Q: The target is an integrase-like protein from Nocardia. What site does the binder face, given these sequences?

Target: MNGTGHVLVNVRKFAGGTWSAVCVCGHEVSSRDRSLAVAGLYKHTIDAARPPCPTPHKTRYGTEAEALAAISKFLRRTANGLRPTRTYQCPSGQHWHTTKHPARKNAS

Starting binder: SLRRRKMRRLLNAFEDRALIIGYYKANGRKTFSEKELRRLVREIKGIIREFKKNGFEKKNKYRIEYAKLVFKMLN

Backbone model:
Amino acid sequence: MNGTGHVLVNVRKFAGGTWSAVCVCGHEVSSRDRSLAVAGLYKHTIDAARPPCPTPHKTRYGTEAEALAAISKFLRRTANGLRPTRTYQCPSGQHWHTTKHPARKNAS
Amino acid sequence: SLRRRKMRRLLNAFEDRALIIGYYKANGRKTFSEKELRRLVREIKGIIREFKKNGFEKKNKYRIEYAKLVFKMLN
Repeated sequence: MNGTGHVLVNVRKFAGGTWSAVCVCGHEVSSRDRSLAVAGLYKHTIDAARPPCPTPHKTRYGTEAEALAAISKFLRRTANGLRPTRTYQCPSGQHWHTTKHPARKNAS
Repeated sequence: SLRRRKMRRLLNAFEDRALIIGYYKANGRKTFSEKELRRLVREIKGIIREFKKNGFEKKNKYRIEYAKLVFKMLN
């Protein structure tokens, strides 16, 4: 865990109107809009503070729609018991997985 | 508009204080004043309350989350 190594340390406007926001780690976000550059830098720090994927062996889907499509394919594979039935966003926040575990009490 | 100017003022106030905290944290020196740091933290918390009061919370969600990480890092 290393959430302490990421903070905004510099915001600068370059000639030509581009803004740059810099993290202490060296990561940089640029935009013609100062607020967008800074918000992107904040997002970087938030993403960096998230834990790595706790289930690296599971398939990573870039969107929920892709994970849902994978569930549809699984519906034909076995009669029951082993196929995933729903999706969830990885605790890492970067992608989606499928699971056969029940959701909270809300079954939608 | 007055609402947009208010949003801009609050955003600038947040970013100024957050940048000062980032600068002091990156230096890692014993020159950090705990009293000044606590004051900056209080001021940022006040700005977050203003975001909520004025309906700016959704537009500033990353700033609010960033502040939570910074507060945790300072403890």

A: The site combines a target helix, carrying Arg34, Val38, Tyr42 and Ile46, with a stretch of loop and strand around Val7, Leu8 and Val9. The binder, a 75-residue minibinder, meets it with helices 1 and 3. All structures and effects on binding here are predictions rather than measurements, and may be mistaken.

Q: The first trial changes binder Glu65 to Asn. What happens?

A: Glu65, on helix 3, rests against target Ile46. Predicted affinity decreases, so the start remains the running best. The variant has no reliable pose, but Asn's poor fit to helices may be responsible.

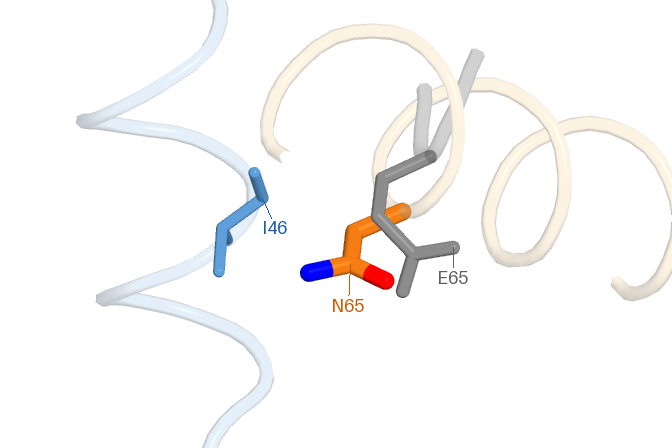
Binder Glu65 to Asn beside target Ile46, with the old side chain gray, the new one orange and target residues blue. In every panel, a dashed line is a polar contact in that particular model; the text goes by what most predictions agree on, which may be fewer bonds.

Q: What about binder Tyr66 to Lys?

A: Tyr66, on helix 3, contacts target Val7, Tyr42 and Thr45 and hydrogen-bonds to the Leu8 backbone. Predicted affinity decreases sharply, and the binder cannot be placed with confidence. A flexible, charged chain probably cannot replace a ring that bridges both parts of the site.

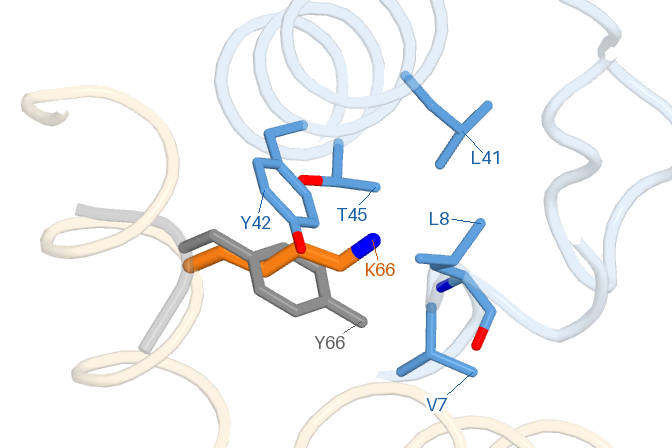
Binder Tyr66 to Lys, laid onto the earlier design's pose, near target Val7, Leu8, Tyr42 and Thr45.

Q: And binder Lys25 to Leu, on helix 1?

A: Lys25 has no lasting contact with the target. Predicted affinity increases, making this the running best. Leu25 only grazes target Val7, so removing a charge near a nonpolar patch may matter more than added packing.

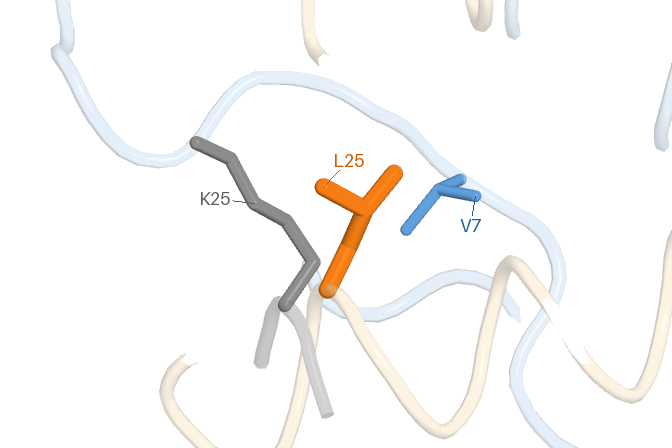
Binder Lys25 to Leu beside target Val7.

Q: With Leu25 kept, how does binder Val70 to Phe fare?

A: Val70, on helix 3, lightly brushes target Val7. The edit brings a large decrease in predicted affinity and is dropped. No dependable pose emerges; perhaps the ring needs more room than this position offers.

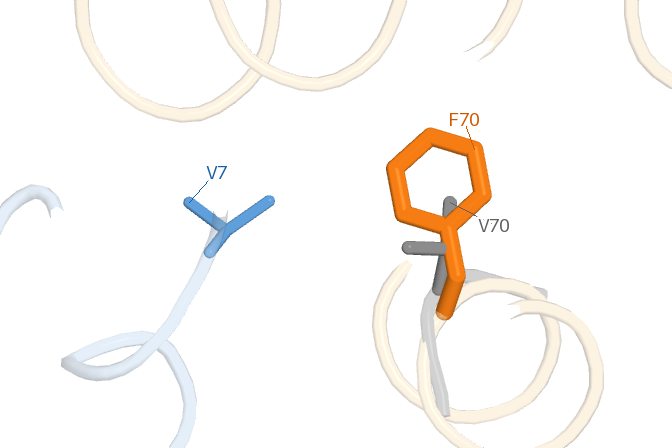
Binder Val70 to Phe beside target Val7.

Q: What does binder Leu69 to Val do?

A: Leu69, also on helix 3, lies against target Thr45, Ile46 and Ala49. Predicted affinity increases, and Val69 joins the running best. It retains the Ile46 and Ala49 contacts, while binder Tyr66 loses target Val7. A compact nonpolar group may fit more easily, though the contacts alone do not explain the gain.

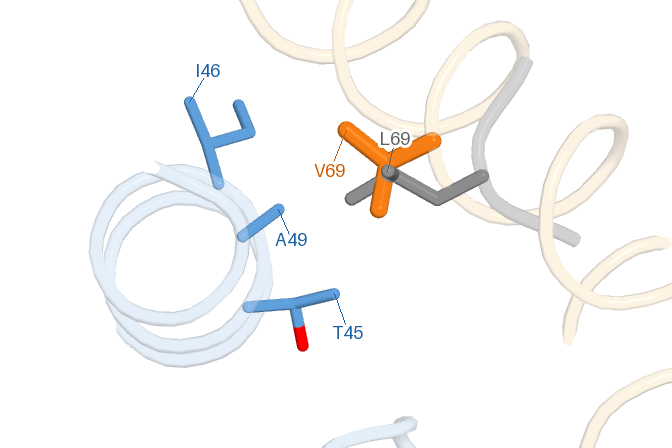
Binder Leu69 to Val near target Thr45, Ile46 and Ala49.

Q: What comes of binder Leu25 to His?

A: In the running best, Leu25 skims target Thr4 and Val7. Predicted affinity is about the same, so Leu stays. His25 hydrogen-bonds to the target's Thr4 backbone and meets Val7 and Val24. The cost of taking a polar ring out of water may offset those contacts.

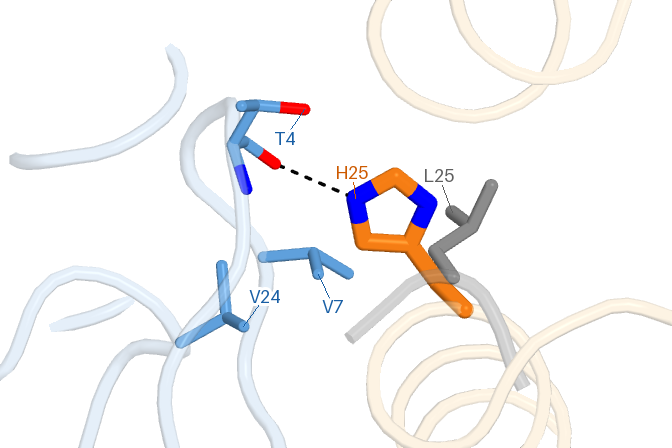
Binder Leu25 to His among target Thr4, Val7 and Val24.

Q: And binder Val69 to Arg?

A: Val69 sits against target Ile46 and Ala49. Predicted affinity decreases steeply. Arg69 keeps only Ala49, although binder Tyr66 regains target Val7. This nonpolar patch probably suits a long, charged side chain poorly.

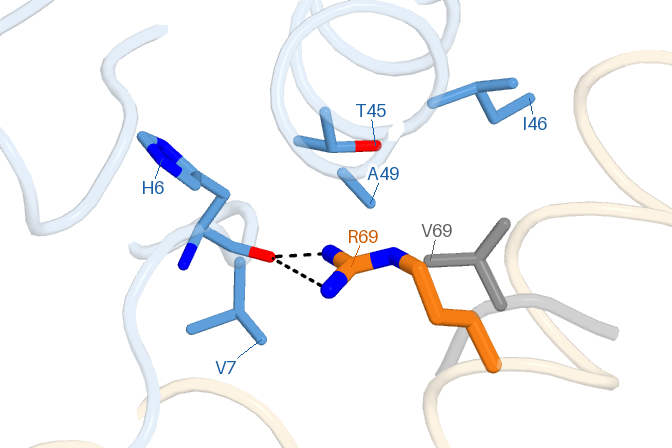
Binder Val69 to Arg near target Val7, Thr45, Ile46 and Ala49.

Q: How about binder Ala26 to Val?

A: Ala26, on helix 1, nestles against target Val24 in a loop. There is a large decrease in predicted affinity, and the pose is uncertain. Val branches right next to the backbone, which may crowd this spot or strain the helix.

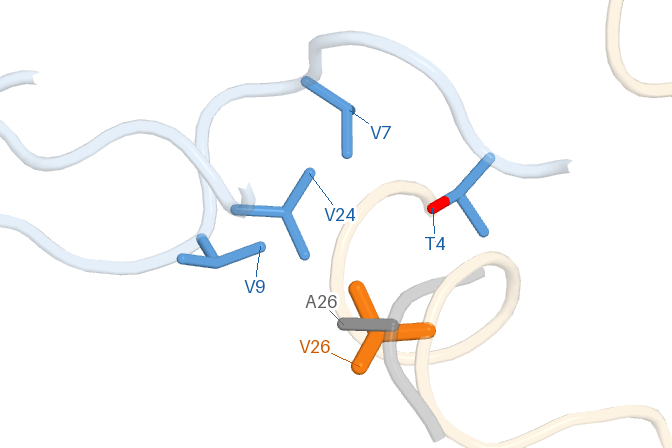
Binder Ala26 to Val near target Thr4, Val7, Val9 and Val24.

Q: What follows from binder Glu15 to Asp?

A: Glu15, on helix 1, forms a salt bridge with target Arg34 and touches Val38. Predicted affinity increases, and the edit is carried forward. Asp15 lies against target Val38 and Tyr42, hydrogen-bonding to the latter. Binder Asp16 takes over the Arg34 bridge, binder Arg8 pairs with target Asp33, and binder Ala18 meets Tyr42, while binder Val69 loses target Ala49. The shorter acid may let helix 1 settle more snugly.

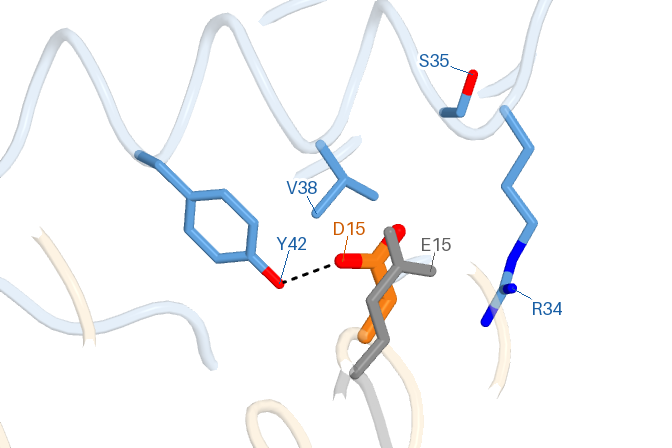
Binder Glu15 to Asp near target Arg34, Ser35, Val38 and Tyr42.

Q: With Asp15 in place, what about binder Glu65 to Ala?

A: Glu65 still leans on target Ile46. Predicted affinity holds roughly steady, and Glu stays. Ala65 also reaches Ile46, though binder Tyr62 no longer does. The charge seems dispensable, and since Ala and Glu both favor helices, this fits the idea that Asn disturbs the helix.

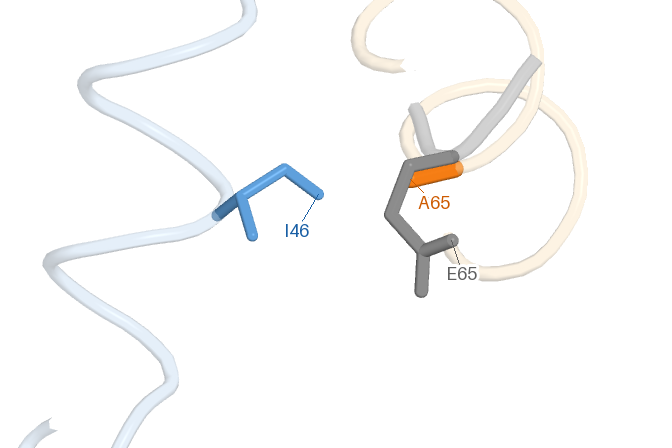
Binder Glu65 to Ala beside target Ile46.

Q: What happens with binder Gly22 to Ala?

A: Gly22, on helix 1, makes faint contact with target Val7, Leu8 and Val9. Predicted affinity decreases greatly. Ala22 brushes only Leu8, and binder Leu19 loses target Val9 and Asn10. Even one methyl group appears to push the helix away from the strand.

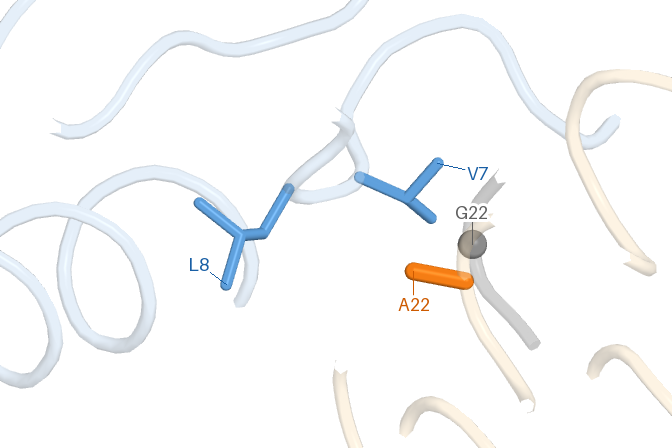
Binder Gly22 to Ala beside target Val7 and Leu8.

Q: And binder Arg8 to Tyr?

A: Arg8, early in helix 1, makes a salt bridge with target Asp33 and a hydrogen bond to Ser35. Predicted affinity barely changes, leaving the running best as it is. Tyr8 rests on Ser35 without either bond, suggesting that they add little overall.

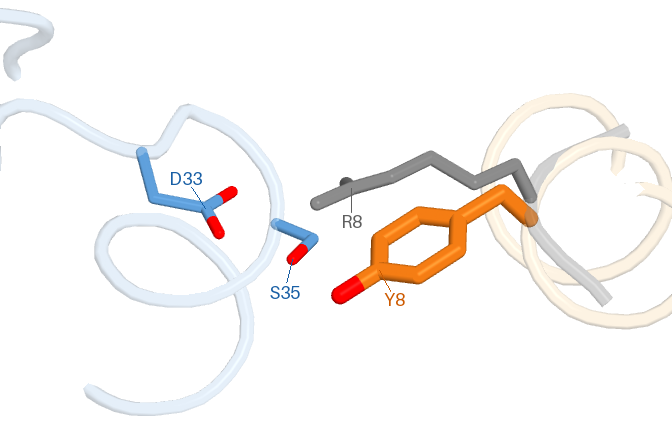
Binder Arg8 to Tyr near target Asp33 and Ser35.

Q: How does binder Ala26 to Gln fare?

A: Ala26 now just reaches target Thr4, Val9 and Val24. The trial leaves predicted affinity about level, so Ala remains. Gln26 lies against Val9 and Val24. Since a longer residue fits, Val's trouble is more likely its branching than its size.

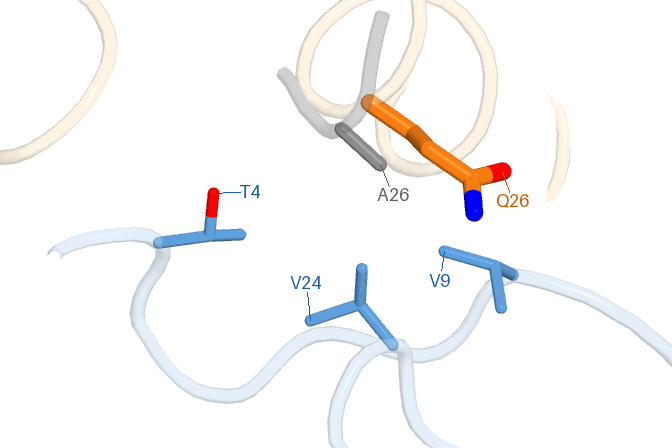
Binder Ala26 to Gln among target Thr4, Val9 and Val24.

Q: What about binder Ala18 to Leu?

A: Ala18, on helix 1, sits against target Tyr42. Predicted affinity is essentially unchanged, and the edit is not kept. Leu18 only grazes target Leu8 and Tyr42, so its extra bulk apparently finds no pocket to fill.

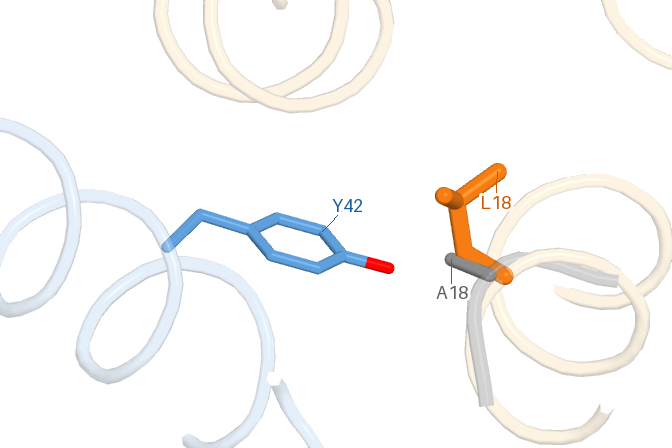
Binder Ala18 to Leu beside target Tyr42.

Q: What does binder Arg8 to Gln do?

A: Arg8 has its bonds to target Asp33 and Ser35. Predicted affinity stays much the same, and Arg is retained. Gln8 makes only a glancing contact with Ser35. Water may compete for these polar groups, leaving the salt bridge worth little.

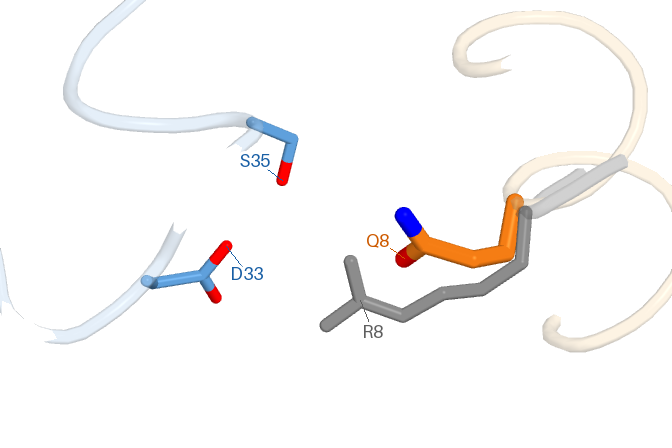
Binder Arg8 to Gln near target Asp33 and Ser35.

Q: And binder Tyr62 to Met?

A: Tyr62, on helix 3, lies against target Lys43 and Ile46. No clear change in predicted affinity follows, so Tyr stays. Met62 keeps both contacts and adds target Tyr42. Binder Val69 regains target Ala49 while binder Tyr66 loses target Val7, and these shifts may cancel.

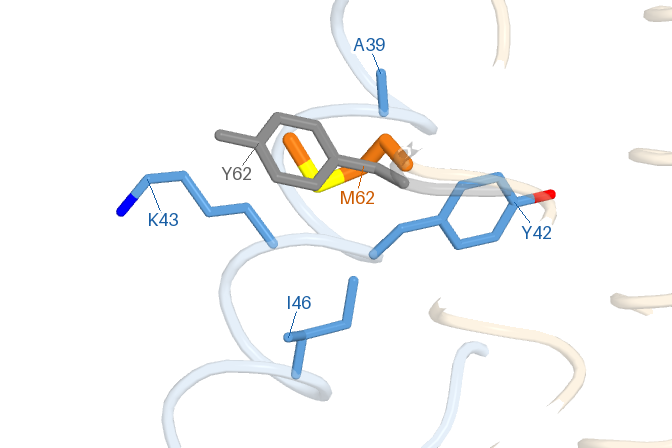
Binder Tyr62 to Met near target Ala39, Tyr42, Lys43 and Ile46.

Q: How about binder Tyr62 to Gln?

A: Tyr62 again starts against target Lys43 and Ile46. Predicted affinity hardly moves, and the running best stands. Gln62 lightly touches those two and target Ala39 and Tyr42, with the same shifts at binder Val69 and Tyr66 as Met brings. An aromatic ring seems unnecessary here.

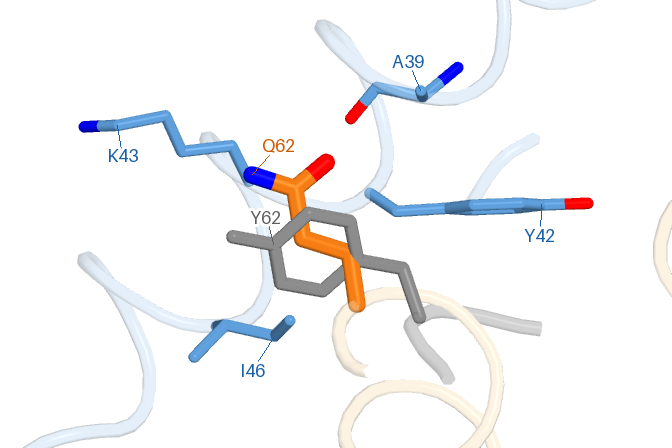
Binder Tyr62 to Gln near target Ala39, Tyr42, Lys43 and Ile46.

Q: Which design is best overall?

A: It is the binder carrying Lys25 to Leu, Leu69 to Val and Glu15 to Asp. Its predicted affinity is far higher than the start's, and its interface is modelled with confidence.

Final binder: SLRRRKMRRLLNAFDDRALIIGYYLANGRKTFSEKELRRLVREIKGIIREFKKNGFEKKNKYRIEYAKVVFKMLN

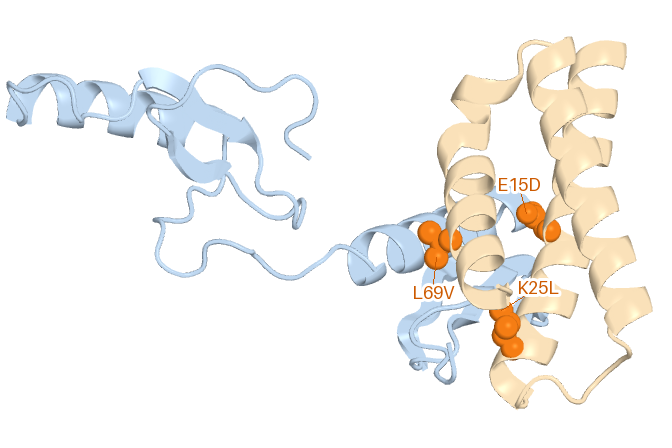
The whole final complex, with the target pale blue, the binder pale orange and side chains that differ from the start as orange spheres.

Q: What does this target want from a binder?

A: The predictions favor two helices fitted closely across the target's helix and its neighboring loop and strand. On binder helix 3, they favor Tyr at 66, spanning target Val7, Tyr42 and Thr45 while bonding to the Leu8 backbone, and a compact nonpolar Val at 69 near target Ile46.

On binder helix 1, they favor the short acid Asp at 15 against target Tyr42, Gly at 22, and Leu or His over Lys at 25. Binder Leu19 covers target Leu8 through Val11, binder Asp16 pairs with target Arg34, and on helix 3 Met73 meets target Val7, though no trial edits these three.

Binder positions 8, 18 and 62 accept the replacements tried with little predicted effect, so extra contacts need not improve a design. The binder edits to avoid, by these predictions, are added bulk at 22 or 70, long positive side chains at 66 or 69, branching next to the backbone at 26, and a poor helix former such as Asn at 65.